Designing a minibinder against a deazaflavin-dependent nitroreductase family protein

The binder covers a broad surface of this deazaflavin-dependent nitroreductase family protein, running from the N-terminal segment and first helix across a proline- and phenylalanine-bearing loop to a later helix.

Target: MTETPDFASLNDFNKNIVEEFRANAGVVGGPFEGRPLLLLHTTGAKSGEPRLAPLAYFHVDGKLIIIGSKAGADTNPDWVHNLRANPRAHIEIGTDAYDVVAREFSREERDEAYPKVVAEAPGFGEYQSKTSRVIPLFELARA

Starting binder, 93 residues: SYYKEMEIRMVRSLLARLAKEFGVSLSLLEDEEFLEALEKAKSVDEKIRLLVEQLKKYAEKEGIEKVLRVFESGQKEELVEAAKDAFYDTGIF

Here is the predicted structure of the unmutated complex.
């Protein structure tokens, strides 16, 4: 009987990011060195199960912002669907942790803020150019 | 761009994890043809396919039967999808 690979090392990738984040005061090195990350806890839109994702974040006009870019893919990341269904969430950021209410930017707000994100991280401009989807922005406001 | 470099670092990290899991030499990460191809790739999906081909290339050179069976059994696309899932589930990009 030959052993079929299950690609376990790929399945644990996010778990390892989360462990490093928590062990190092919110700093994750390696491929993400120099990129501020937070951990976003959401409620699954369909399942109702807790979900956890490491995300890049930005401060724009005094607001904490996360971006549904998915590297320019034509579909939204799962957390966008989760926040649209239940905007109450929890974040871990640095050594802090608190509840937030997510607010999706209007199209006007999004179009005004997105260039400011691109000025800081030009790759996000590239991601928008790869898709006709209007990449959404969410403010995370402390609850 | 800074995010293109981060994409490449992440793809190399995923490849390193697969290589360690299956016992393929980590020298595959320093292959200049692979590094050049990653720099030229136009999308994350293309980078993921380069990752998979790189694993195959070194598994063939080193006779790593567990990896070769993935390709012989028609599971290449399952590996591609697993690597895409790992990449996109982070939400960092």
């Amino acid at each position: 009987m030959t052993e079929t690979p299950d690609f376990a090392s790929l399945n644990d990738f996010n778990k390892n990011i989360v462990e490093e984040f928590r062990a190092n005061a919110g700093v994750v090195g390696g491929p993400f060195e120099g990129r501020p990350l937070l951990l976003l806890h959401t409620t699954g839109a369909k399942s109702g199960e807790p979900r956890l994702a490491p995300l890049a974040y930005f401060h724009v006009d005094g607001k904490l912002i996360i971006i549904g870019s998915k590297a320019g893919a034509d579909t939204n990341p799962d957390w966008v669907h989760n926040l649209r269904a239940n905007p109450r969430a929890h974040i871990e950021i640095g050594t802090d942790a608190y509840d937030v209410v997510a607010r999706e930017f209007s199209r006007e707000e999004r179009d005004e803020a997105y260039p400011k994100v691109v000025a800081e991280a030009p790759g996000f401009g590239e991601y928008q150019s790869k898709t006709s989807r209007v990449i959404p922005l969410f403010e995370l406001a402390r609850a | 761009s800074y995010y293109k470099e981060m994409e490449i670092r992440m793809v190399r990290s995923l490849l390193a994890r697969l290589a360690k899991e299956f016992g393929v030499s980590l020298s595959l990460l320093e292959d200049e043809e692979f590094l050049e191809a990653l720099e030229k790739a136009k999308s994350v999906d293309e980078k993921i396919r380069l990752l998979v081909e790189q694993l195959k290339k070194y598994a063939e050179k080193e006779g790593i039967e567990k990896v070769l069976r993935v390709f012989e059994s028609g599971q290449k696309e399952e590996l591609v999808e697993a690597a895409k899932d790992a990449f996109y589930d982070t939400g960092i990009f």

Nothing here is measured, and the structures and outcomes alike are computed predictions. Each round mutates the best binder so far, which I call the reference, and every mutation is in the binder.

Round 1. Phe22Pro replaces a ring in the binder's first helix that rests on target Pro5 and Phe7. Against the target, it makes for a far worse predicted binder. No reliable complex emerges, probably because proline both removes the aromatic surface and disrupts helical hydrogen bonding.

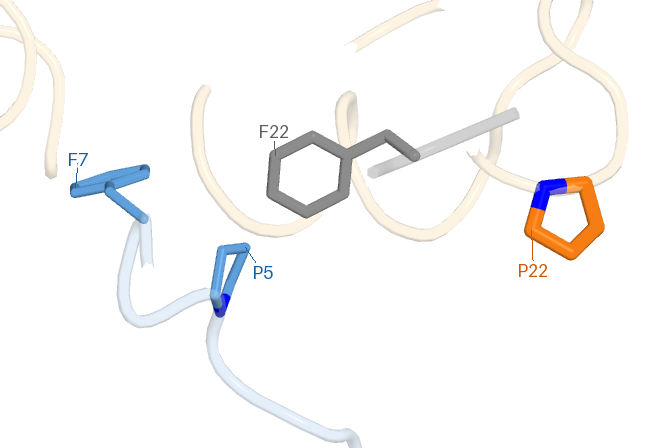
Phe22Pro overlaid on the earlier pose near target Pro5 and Phe7, with the old side chain gray, the new one orange and target residues blue. The close-ups each come from a single predicted structure, whose polar contacts are dashed; some don't hold up in repeat predictions, and the text doesn't count them.

Round 2. Phe93Tyr adds a hydroxyl to the last residue, which sits against target Phe32, Ala71 and Tyr127 and hydrogen-bonds through its backbone to target Ser69 and Ala71. The prediction: likely a poorer binder than the reference. All those contacts persist, so they don't explain the drop, though partly burying a hydroxyl may carry a cost.

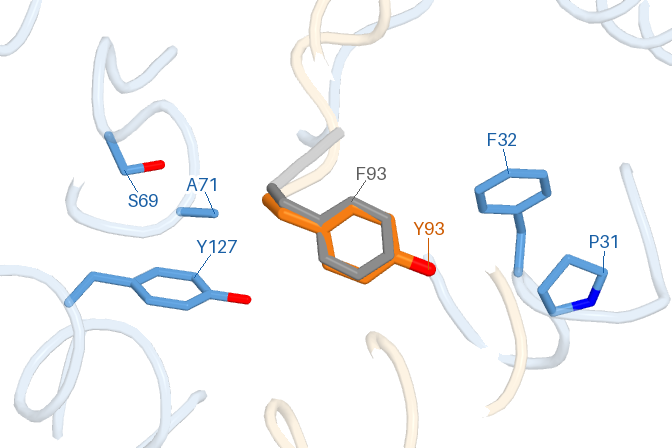
Phe93Tyr among target Phe32, Ala71 and Tyr127.

Round 3. Glu78Trp/Asp89Val/Phe93Lys changes that terminal ring, a glutamate grazing target Phe7, and an aspartate whose backbone bonds to target Asn14. In modelled binding, this makes the binder far inferior to the reference. Its placement becomes uncertain. Putting a charge among aromatic rings is a plausible cause, but the mutations can't be separated.

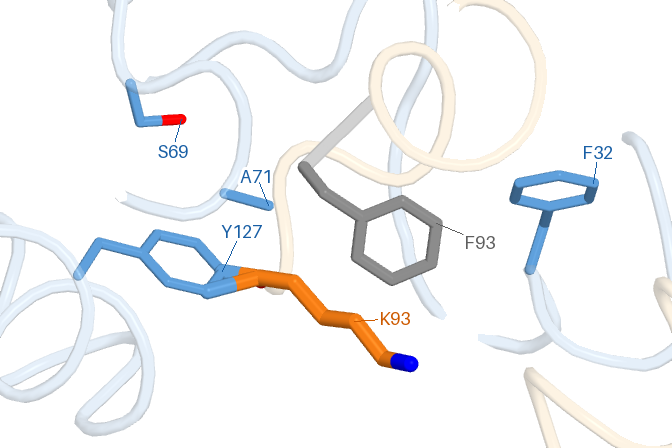
Phe93Lys with target Phe32, Ser69, Ala71 and Tyr127.

Round 4. Arg9Met/Arg17Pro/Glu21Asp alters the first helix, where Arg9 touches target Pro31, Arg17 engages target Ser9 and Phe13, and Glu21 hydrogen-bonds to target Ala8 and Ser9. Together they make for a much worse computed binder, with no dependable pose. Proline probably distorts the helix, and aspartate may be too short to reach glutamate's partners.

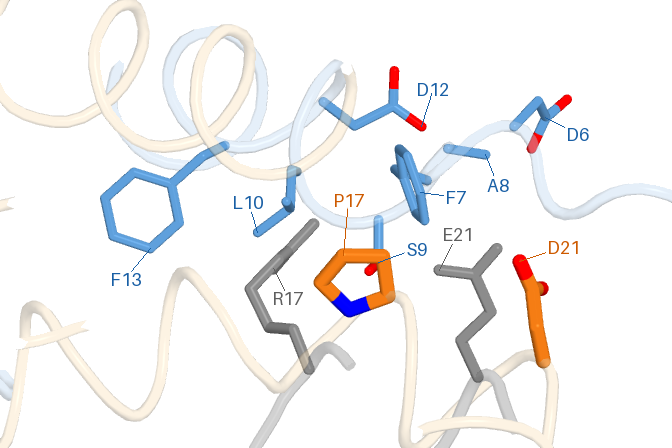
Glu21Asp and Arg17Pro overlaid on the earlier pose beside target Ala8, Ser9 and Phe13.

Round 5. Gly91Phe/Phe93Leu changes the terminal ring and a glycine that skims target Pro54, Leu55 and Ala56. The forecast: likely a far poorer binder than the reference. The model cannot place it convincingly. A ring at 91 may crowd the target strand, while leucine may fill the aromatic site less well.

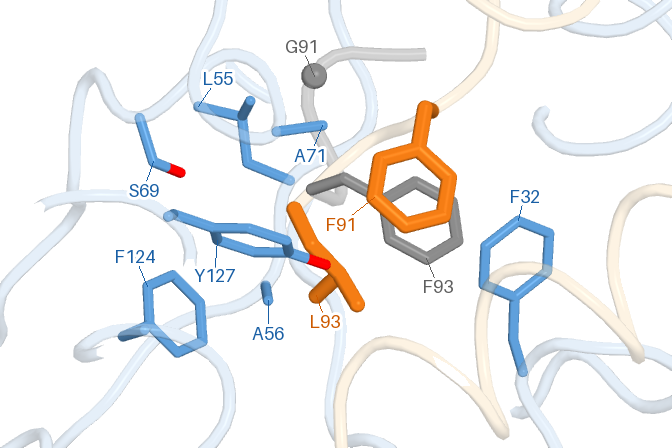
Phe93Leu and Gly91Phe near target Phe32, Leu55, Ala56 and Tyr127.

Round 6. Arg17Glu/Lys66Arg/Phe87Glu reverses the charge beside target Ser9 and Phe13, swaps a lysine with no steady partner, and replaces a ring brushing target Ala71. Predicted binding is far inferior to the reference's, and no trustworthy pose results. The new acids may suit their surroundings poorly, or losing Phe87 may unsettle the binder's own fold.

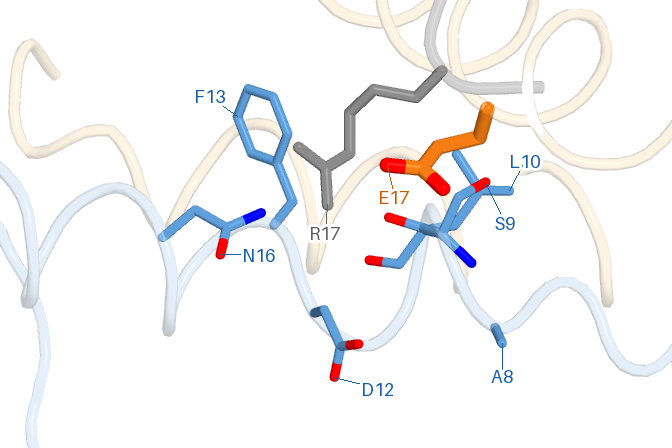
Arg17Glu overlaid on the earlier pose near target Ser9, Asp12 and Phe13.

Round 7. Arg17Lys/Phe93Tyr revisits the arginine on target Ser9 and Phe13 and the ring beside target Phe32. The pair makes for a worse binder in the model. Lys17 keeps target Phe13 but loses the bonds to Ser9, and Tyr93 loses target Phe32. Tyrosine already hurts on its own, so lysine's share is unclear.

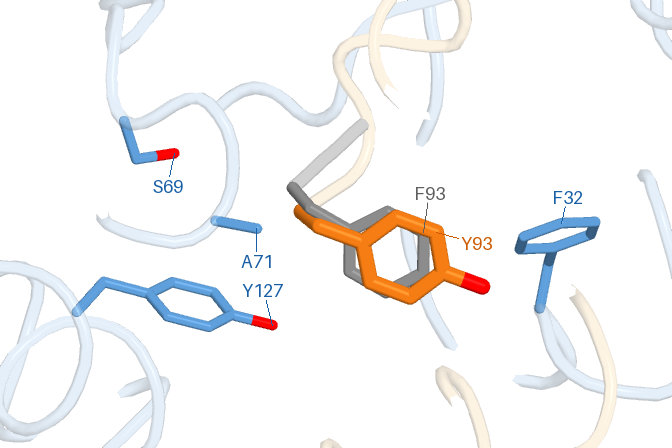
Phe93Tyr beside target Phe32, Ser69, Ala71 and Tyr127.

Round 8. Met10Ala/Lys66Glu trims a methionine lying against target Phe13 and Phe32 and flips a charge that has no steady target contact. The prediction: likely a better binder, and it becomes the reference. Ala10 still touches target Phe32. Binder Arg9 gains a hydrogen bond to the backbone of target Pro31, binder Ser13 meets that proline, and Arg17 reaches target Asn16. A smaller residue may let the helix settle closer, though Glu66 could help at long range.

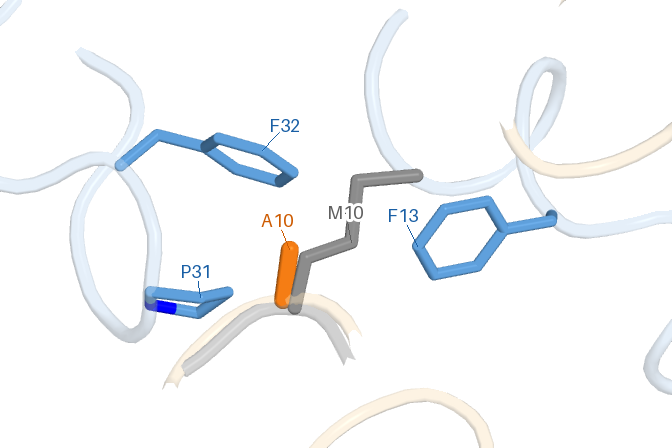
Met10Ala with target Phe13, Pro31 and Phe32.

Round 9. Arg9Val removes the arginine that now both touches and hydrogen-bonds to target Pro31. In computed binding, it leaves the binder inferior to the reference. Valine keeps the touch without the bond, while binder Ala10 and Ser13 lose target Phe32 and Pro31, respectively. A short, beta-branched residue probably supports this stretch of helix less well.

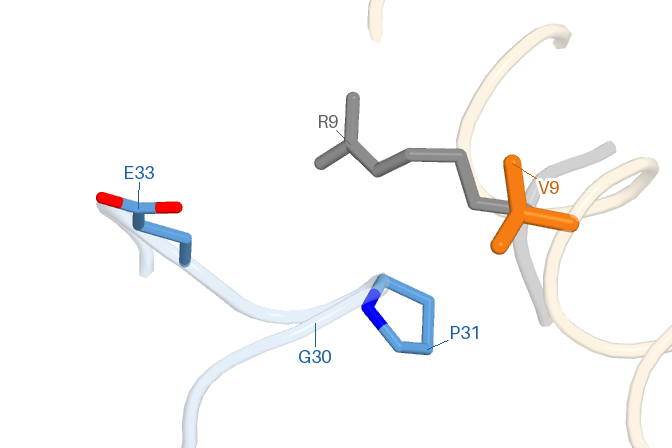
Arg9Val beside target Gly30, Pro31 and Glu33.

Round 10. Leu14Ser/Asp89Asn changes a leucine nestled against target Leu10 and Phe13, and an aspartate that bonds to target Asn14 and lies near the like charge of target Asp78. This makes for a far worse predicted binder. Ser14 only grazes target Phe13, and Asn89 loses the hydrogen bond. The lost contacts presumably outweigh any relief from repulsion.

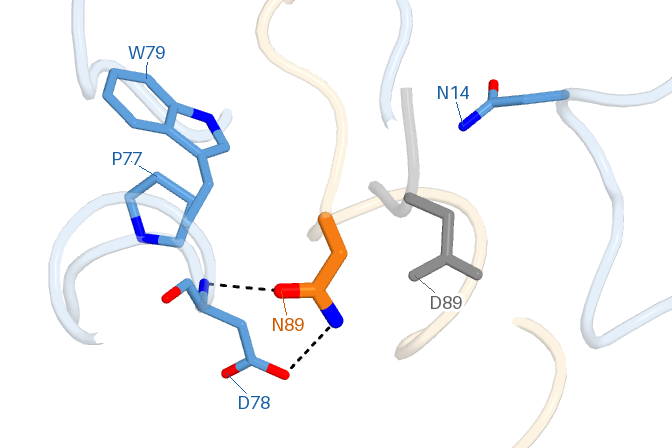
Asp89Asn near target Asn14 and Asp78.

Round 11. Leu14Ala alone shortens the leucine on target Leu10 and Phe13. The forecast: likely a much poorer binder than the reference. With a single change enough to leave the pose unresolved, this leucine looks like a hydrophobic anchor that a methyl group cannot replace.

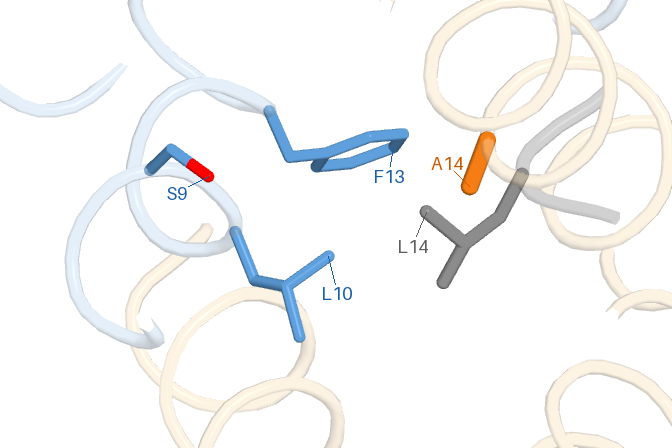
Leu14Ala facing target Leu10 and Phe13.

Round 12. Arg9Ala/Leu14Lys changes the same leucine along with the arginine bonded to target Pro31. Expected binding is far inferior to the reference's, with no credible complex. Lysine has length but brings charge to a greasy patch, consistent with position 14 needing nonpolar bulk. Ala9 may add to the loss.

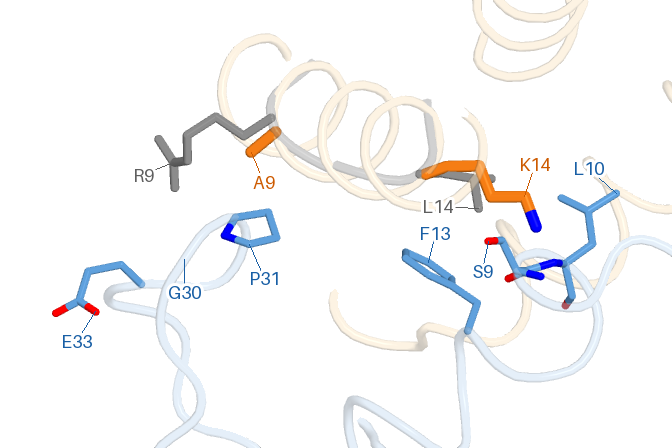
Leu14Lys and Arg9Ala overlaid on the earlier pose near target Leu10, Phe13 and Pro31.

Round 13. Ala82Leu enlarges a residue that just brushes target Leu10. It makes for a worse modelled binder. Leucine only skims target Phe7 and Leu10. Binder Phe22 and Glu66 pick up target Pro5, but contacts elsewhere with target Phe32, Asn16 and Lys130 are lost, suggesting that the bulk shifts the binder.

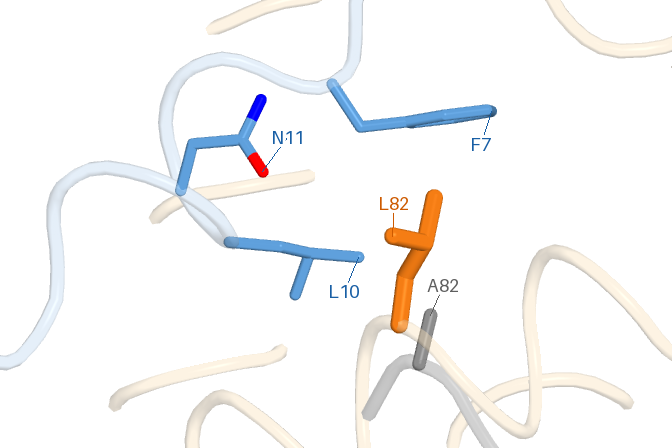
Ala82Leu near target Phe7, Leu10 and Asn11.

Round 14. Tyr2Phe/Glu21Phe/Val70Leu replaces a tyrosine bonded to the backbone of target Glu33, the glutamate bonded to target Ala8 and Ser9, and a valine on target Pro5 and Phe7. The prediction: likely a far poorer binder. Those hydrogen bonds vanish, Phe21 merely rests on target Ser9, and Leu70 keeps only target Pro5. Glu21 probably caps the exposed amides at the start of the target helix, which a ring cannot do, though its role isn't isolated.

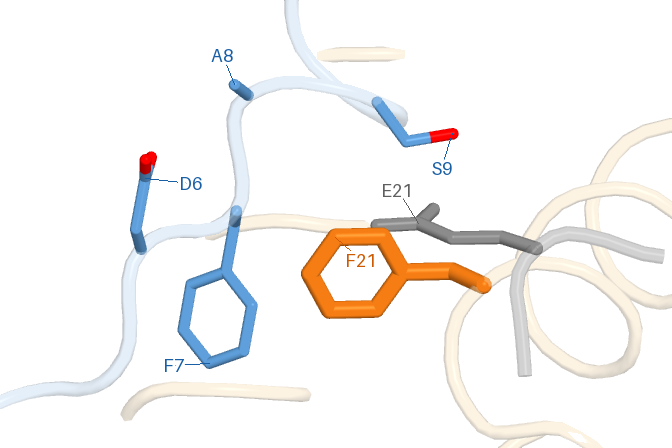
Glu21Phe beside target Phe7, Ala8 and Ser9.

Round 15. Arg17Leu replaces the arginine lying along target Phe13 and Asn16, whose backbone bonds to target Ser9. In predicted binding, it makes the binder superior to the reference, and it is carried forward. Leu17 keeps the backbone bond and covers target Ser9, Asp12 and Phe13, while binder Ala10 and Ser13 also reach that ring. A compact, helix-friendly hydrophobe seems to tighten the packing around it.

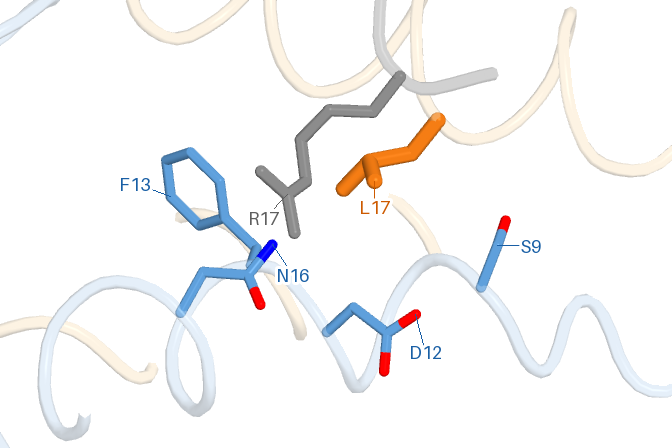
Arg17Leu with target Ser9, Asp12, Phe13 and Asn16.

Round 16. Tyr3Ser/Arg9Lys/Ser73Asn changes a ring touching target Arg35, Gly123, Phe124 and Tyr127, the arginine on target Pro31, and a serine without a steady partner. It makes for a better computed binder and becomes the reference. Ser3 touches only target Gly123, Lys9 keeps target Pro31 without the hydrogen bond, and Asn73 finds no lasting contact. These reduced contacts don't explain the gain, and no single mutation can be credited.

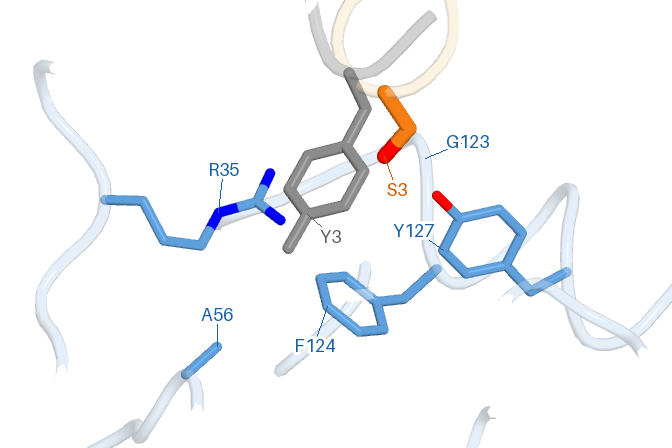
Tyr3Ser near target Arg35, Gly123, Phe124 and Tyr127.

Round 17. Ser3Gln/Lys9Ile alters the residues on target Gly123 and Pro31. The forecast: likely a far poorer binder than the reference. No reliable pose remains. Isoleucine is beta-branched like the earlier valine and may share its drawback, but glutamine could also be responsible.

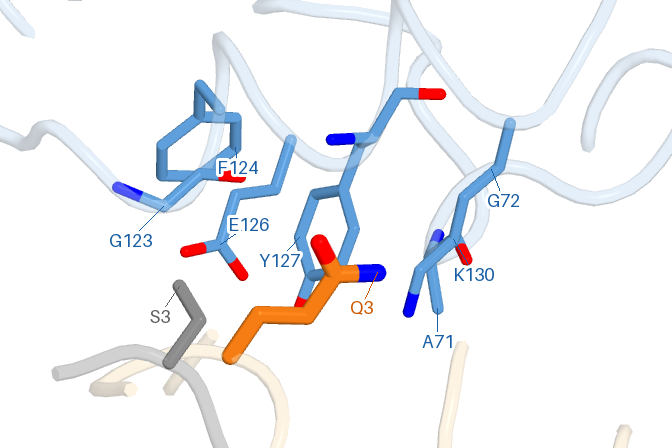
Ser3Gln overlaid on the earlier pose near target Gly123, Glu126 and Tyr127.

The best design overall comes from round 16. It carries Tyr3Ser/Arg9Lys/Met10Ala/Arg17Leu/Lys66Glu/Ser73Asn and is predicted to be a far better binder than the start.

Final binder: SYSKEMEIKAVRSLLALLAKEFGVSLSLLEDEEFLEALEKAKSVDEKIRLLVEQLKKYAEKEGIEEVLRVFENGQKEELVEAAKDAFYDTGIF

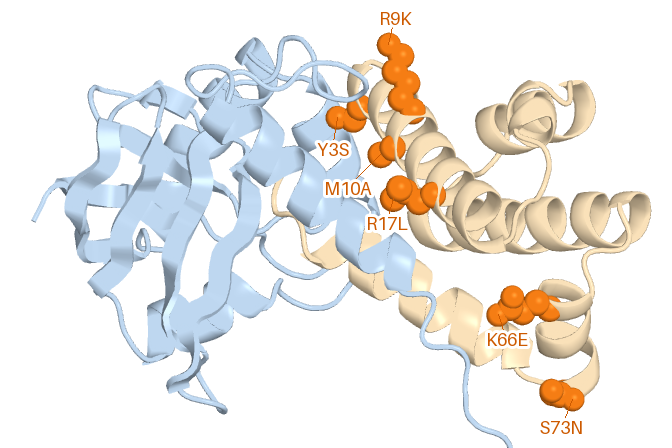
The final complex, with the target pale blue, the binder pale orange and side chains that differ from the start as orange spheres.

The predictions favor a first helix that fits closely around target Leu10 and Phe13, with leucine at binder position 14 above all, another at 17, and apparently a small residue at 10. They also favor keeping binder Glu21 for hydrogen bonds to target Ala8 and Ser9, and binder Phe22 against target Phe7. Position 9 does best with a long, flexible arginine or lysine over target Pro31, while position 3 needs no ring.

At the binder's other end, the models prefer phenylalanine at 93 among target Phe32, Ala71 and Tyr127. On less direct evidence, they favor Gly91 against the target strand and Asp89 beside target Asn14. They argue against proline in the first helix, small or polar residues at 14, beta-branching at 9, extra bulk at 82, and even an added hydroxyl at 93.